Engineer: The target is ribosomal silencing factor RsfS: MTATDRSLELINTAAQAAADKLAHDVIAYDVSDVLSITDAFLLASAPNDRQVKAIVDEIEERLLKELGAKPVRREGDREARWVLLDYVDIVVHVQHSEERVFYALERLWKDCPEIDLPDDARATRGKAEEHARAQAAAEEAAEAGGDWR

The starting minibinder is: PSEFIIEYLKKVPRKDRKVVIRLAKKLSEARKDPKAFEALKQFLRLVLRRAGIAITSDPKEQRKYLELAERLAEAAKNGDDLSEVYAL

Predicted complex (target, then binder):
């Protein structure tokens, strides 16, 4: 099976909305071959929970205004480092950059085709890894200033 | 693993079940990494919630698929032997 044209419209519109709100590492997978419950997963991240919320709000607004789509379920909490939007045909997951980089959630979908995204969304790639690398270097420098064995 | 886990996992359609089993294995591998574990659990809960809605319209029965997700995650976190789960 492959994701439907409607699912691809939802994914591409959501990805553009995420990119416009400066999301990190926007990527989508066609999961229709391995799951029956949805066609595609869109993943995006942000460096803080306020920006996670801003990205989620923009995605919801754009999908409603441009495609008439409302999520059937929204999960997460305002203190959580993640939000999930369930549109039945697609699932959108926005989370804090540190969690996305460290855990490579997209590896669940490693054998699934990537969905081609707009240029602006593709340009977001690498930002979460850059942030994680900077954080790891800062932690290593702090340990270097401490007791070494 | 409990009879509950085996019984309800068998009710999940085969395609989705394979993903659930993969998630259970990755949860076990991530058991000492709380951030990875929680992220994988989010997807496990999503898959099983949607599977439950597709399988039945009874809200009580639907909640058992969320319970399956919680029990699988707890078993993985505790390092339980899930080889029977992996064989489904």

Analyst: All structures and binding changes here are computed predictions, not measurements.

Engineer: Binder Phe43 rests against target Phe41, His93, Leu105 and Leu108, and binder Val47 against target Leu35. Should F43I+V47Y go into affinity maturation?

Analyst: No, it is predicted to undermine binding. No reliable pose emerges, so contacts cannot explain the loss.

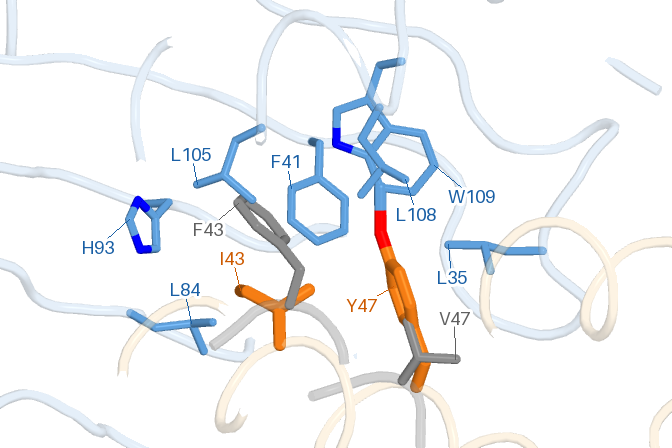
F43I+V47Y near target Leu35, Phe41 and His93, with old side chains gray, new ones orange and target residues blue. Throughout, dashed lines are the polar contacts of just the one model drawn; the text follows the consensus of the predictions, so the two can differ.

Engineer: Binder Lys15 lies along target residues Asp33 to Ser36, hydrogen-bonding to the Ser32 and Leu35 backbone, while binder Ala36 has no steady partner. How does K15W+A36V stack up against the starting design?

Analyst: Far behind in predicted binding. Its placement is uncertain, and neither substitution can be blamed alone.

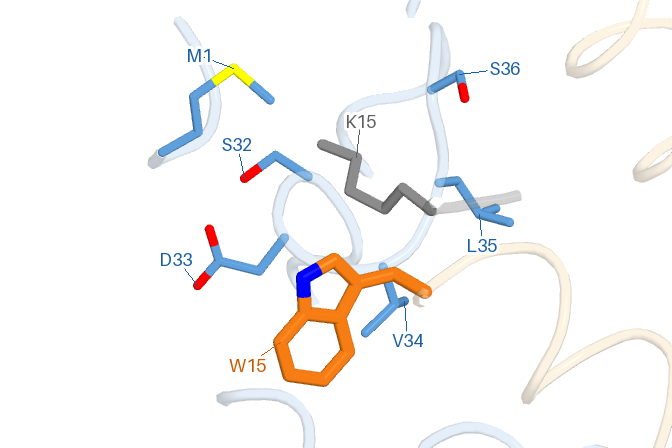
K15W beside target residues Ser32 to Ser36.

Engineer: Is K15D, replacing that same loop-binding lysine, worse?

Analyst: Yes, modelled binding is weaker. Asp15 only grazes target Asp33 and Val34, and both backbone hydrogen bonds disappear. A short acid probably suits this partly oily, partly acidic loop poorly.

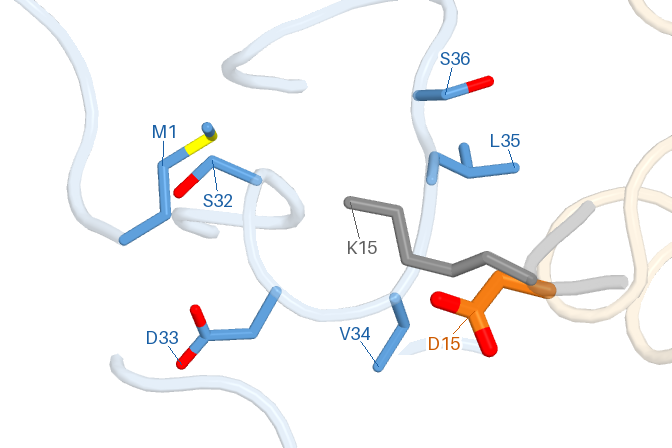
K15D beside target Asp33, Val34 and Leu35.

Engineer: K15H+K35W changes that lysine and binder Lys35, which sits near the target's similarly charged Arg81. Should the pair go forward?

Analyst: No, it is expected to weaken binding. Without a dependable pose, the cause stays open.

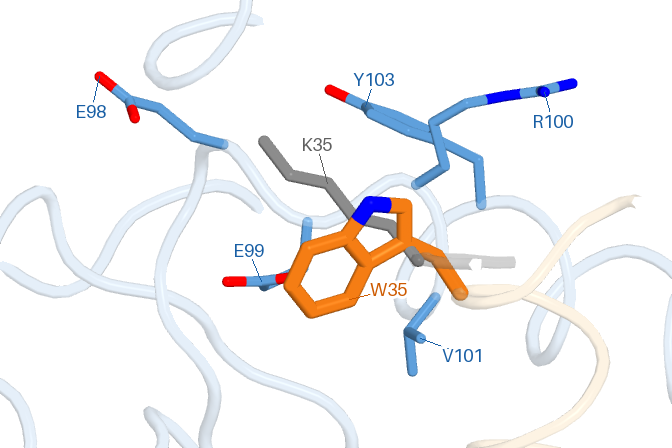
K35W near target Glu99, Arg100 and Val101.

Engineer: Binder Asp16 hydrogen-bonds to target Ser36. How does D16H+K35E, which also removes the lysine near target Arg81, compare?

Analyst: Roughly level in predicted binding, so the start remains the current lead. His16 keeps those hydrogen bonds. Glu35 lies near target Asp77 and Glu99, perhaps exchanging one repulsion for another.

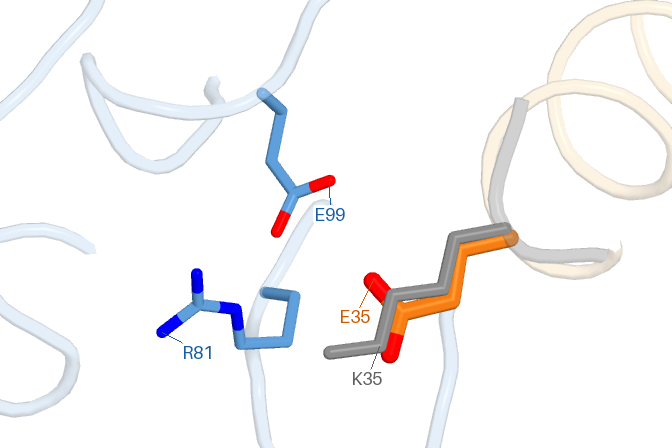
K35E with target Arg81 and Glu99, the old binder overlaid on the new pose.

Engineer: Binder Leu23 and Phe43 both touch target Leu108. Does L23R+F43Y bind worse?

Analyst: Yes, far worse by prediction, with no trustworthy pose. Both add polarity against a hydrophobic surface, a plausible cost, but this step cannot separate them.

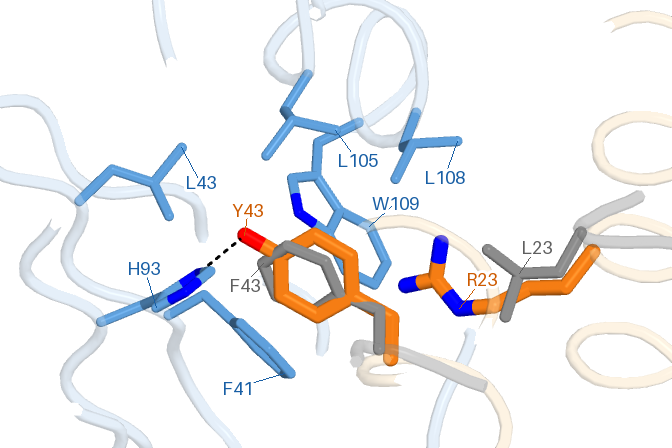
L23R+F43Y near target Phe41, Leu105 and Leu108.

Engineer: Binder Gln42 touches target Trp82. Binder Arg50 contacts target Ile37 and Val88, bonds to the Ile37 backbone and salt-bridges Asp86. Should Q42S+R50Y be kept?

Analyst: Yes, predicted binding improves greatly, making this the current lead. Ser42 retains target Trp82 and hydrogen-bonds to Glu75. Tyr50 lies against target Ile37, Asp86 and Val88, hydrogen-bonding to Asp86. Its ring and hydroxyl seem suited to that mixed surface, though either substitution could supply the gain.

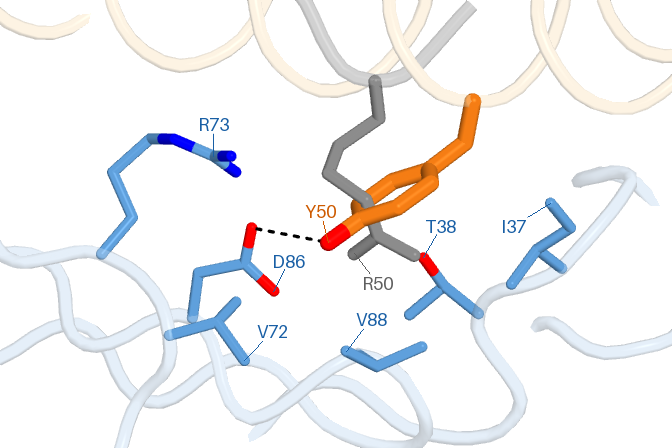
R50Y among target Ile37, Asp86 and Val88.

Engineer: Binder Arg49 leans on target Arg73, positive against positive. How does R49Q stack up against the current lead?

Analyst: Behind it in computed binding. Gln49 hydrogen-bonds to target Arg73, but the packing there goes, as does binder Lys35's backbone bond to target Trp82. Those losses may outweigh the relief from repulsion.

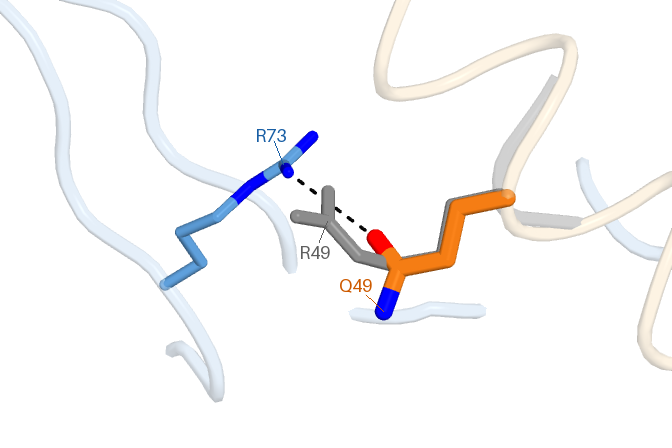
R49Q beside target Arg73.

Engineer: Binder Leu46 sits on the target's strand residues Leu84, Asp86 and Val91. Is L46E worse?

Analyst: Yes, predicted binding falls sharply. Glu46 salt-bridges target Arg73, but loses Val91 and sits beside the negative Asp86. Charge is probably costly on this largely nonpolar patch.

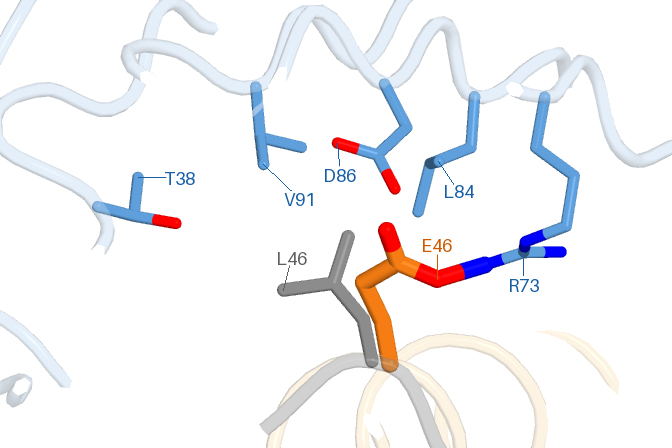
L46E among target Arg73, Leu84, Asp86 and Val91.

Engineer: Binder Tyr50 covers target Ile37, Asp86 and Val88. Does Y50K belong in the maturation round?

Analyst: No, it is predicted to impair binding. Lys50 salt-bridges target Asp86 and hydrogen-bonds to Thr38 and the Val88 backbone, yet these apparently cannot replace the ring's packing. Binder Ile53 also loses target Ile37.

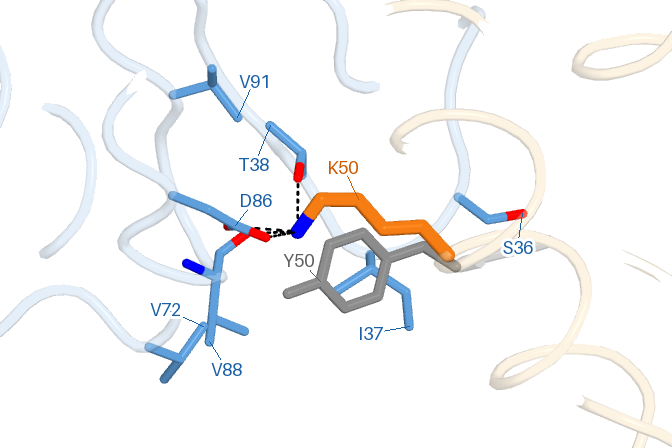
Y50K near target Ile37, Thr38, Asp86 and Val88.

Engineer: Binder Lys26 touches target Ala104 and Leu108, near Arg107. Binder Lys35 salt-bridges target Glu79, touches Arg81 and makes a backbone bond to Trp82. Where does K26L+K35V stand?

Analyst: Ahead in modelled binding, so it becomes the current lead. Leu26 keeps the packing, while Val35 meets target Arg81 and Glu99 and retains the backbone bond. Binder Glu29 gains a salt bridge to target Arg107. Removing positive charges near target arginines probably helps, although each substitution's share is unknown.

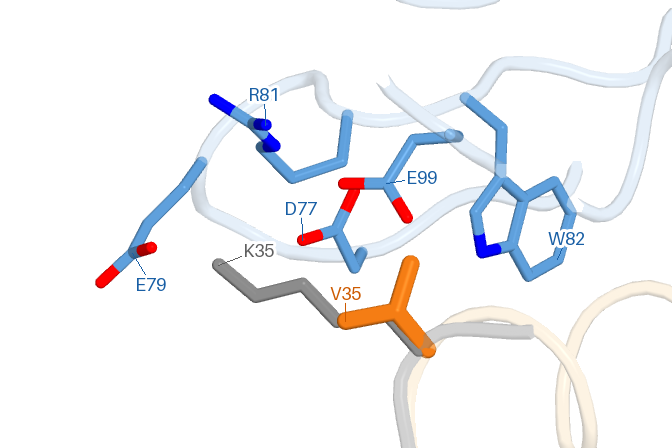
K35V near target Glu79, Arg81, Trp82 and Glu99.

Engineer: Binder Leu23 meets target Leu108. Is L23D a weaker binder?

Analyst: Yes, much weaker by prediction. Asp23 hardly reaches that leucine, binder Val19 loses target Trp109, and binder Arg22 loses its salt bridge to target Asp111. This spot likely needs a hydrophobic partner.

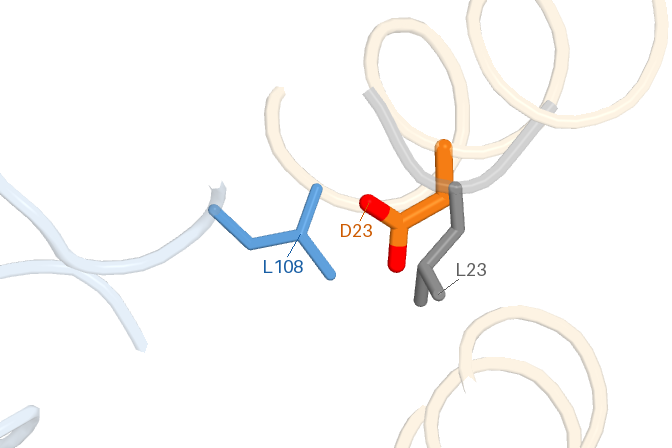
L23D beside target Leu108.

Engineer: Binder Ala39 touches target Trp82 and Val101, and binder Leu46 covers target Leu84, Asp86 and Val91. Should A39S+L46I advance?

Analyst: It is optional, since predicted binding is about unchanged, and the current lead stays. Ile46 keeps the same partners, suggesting another aliphatic shape fits. Ser39 trades target Val101 for a hydrogen bond to His93.

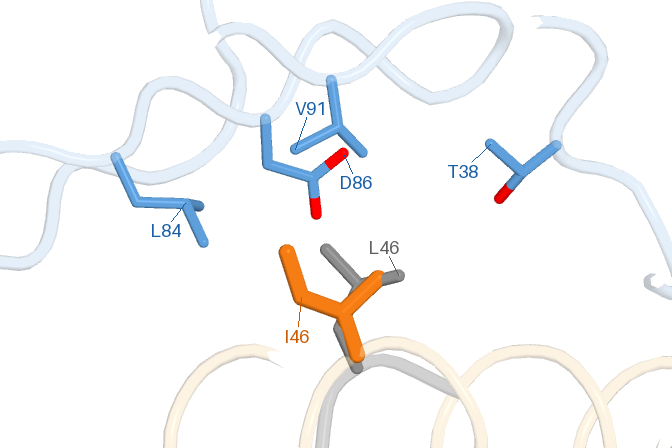
L46I against target Leu84, Asp86 and Val91.

Engineer: A39L+F43V changes that alanine and binder Phe43, now touching target Phe41, Leu84, His93 and Leu105. How does it compare?

Analyst: About level in computed binding, so it is not carried forward. Leu39 reaches target Trp82, His93 and Leu105, while Val43 touches only target Phe41. The two effects might offset each other.

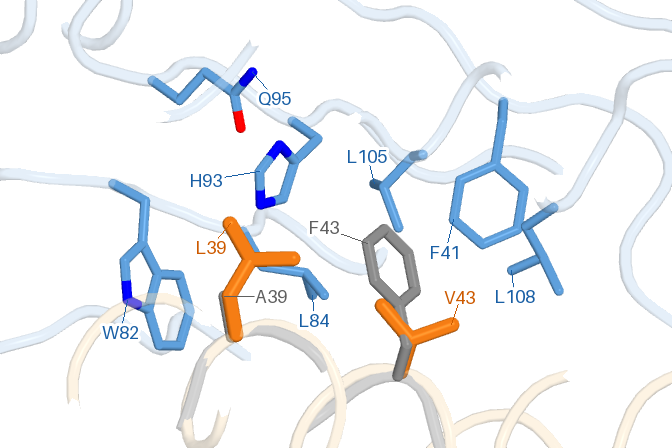
A39L+F43V near target Phe41, Trp82, His93 and Leu105.

Engineer: Is F43V alone, removing that ring from the same patch, worse than the current lead?

Analyst: No, it is predicted to bind better and becomes the current lead. Val43 touches only target Phe41, while binder Leu40 gains target Ala104. The contacts do not readily explain this, though a smaller side chain may let the helix settle. It also suggests A39L cancels the benefit in the previous step.

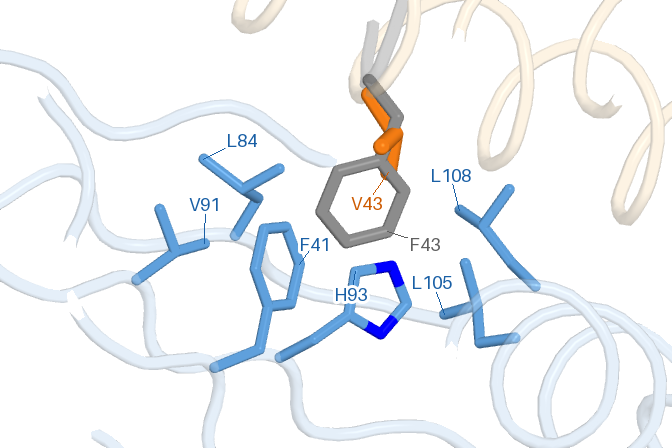
F43V near target Phe41, Leu84, His93 and Leu105.

Engineer: Binder Leu23 still rests on target Leu108. Should L23R go forward by itself?

Analyst: No, it is expected to undermine binding severely. Arg23 keeps that contact, but binder Asp16 loses its backbone bond to target Val34, and binder Leu40 loses target Val101. As with aspartate, charge seems poorly tolerated here.

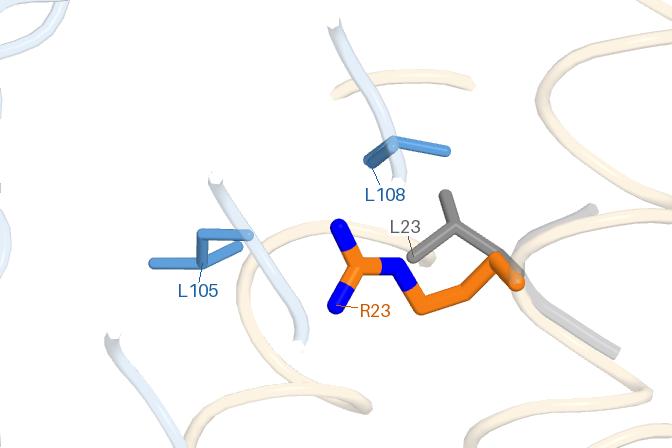
L23R beside target Leu105 and Leu108.

Engineer: Binder Lys15 now touches target Val34 and bonds to the Leu35 backbone. How does K15L stack up?

Analyst: Roughly level in predicted binding, so lysine stays. Leu15 keeps only target Val34, suggesting that nonpolar contact suffices in this version of the binder.

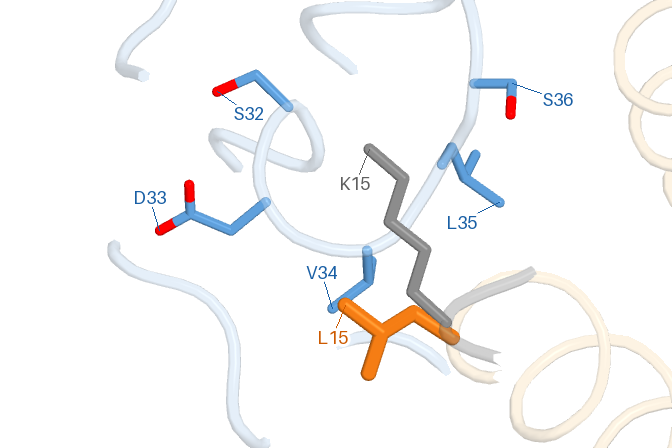
K15L beside target Val34 and Leu35.

Engineer: Which design is best overall?

Analyst: The one carrying K26L+K35V+Q42S+F43V+R50Y, with a confidently modelled interface and far better predicted binding than the start: PSEFIIEYLKKVPRKDRKVVIRLAKLLSEARKDPVAFEALKSVLRLVLRYAGIAITSDPKEQRKYLELAERLAEAAKNGDDLSEVYAL

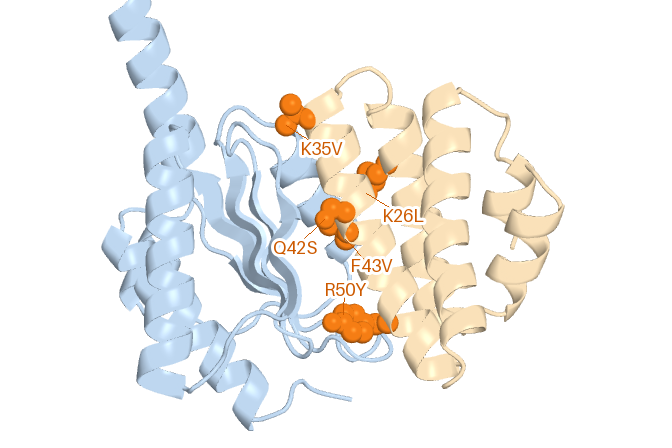
The final complex, with the target pale blue, the binder pale orange and side chains differing from the start as orange spheres.

Engineer: What does this target want from a binder?

Analyst: The predictions favor hydrophobic contact from two binder helices, edged with polar bonds. On the binder's second helix, Leu23 and Leu26 cover target Leu108, while binder Arg22 and Glu29 pair with target Asp111 and Arg107. Binder Asp16 and Val19 hold the target loop around Leu35, with lysine or leucine at binder position 15.

On the third helix, they favor valine over phenylalanine at 43, an aliphatic side chain at 46, arginine over glutamine at 49 and tyrosine at 50. Alanine suits position 39 better than leucine alongside Val43. Binder Leu26, Val35 and Ser42 are supported only as parts of pairs.

They disfavor either charge at binder position 23, acids at 15 and 46, and giving up packing at 49 or 50 merely to add a hydrogen bond or salt bridge.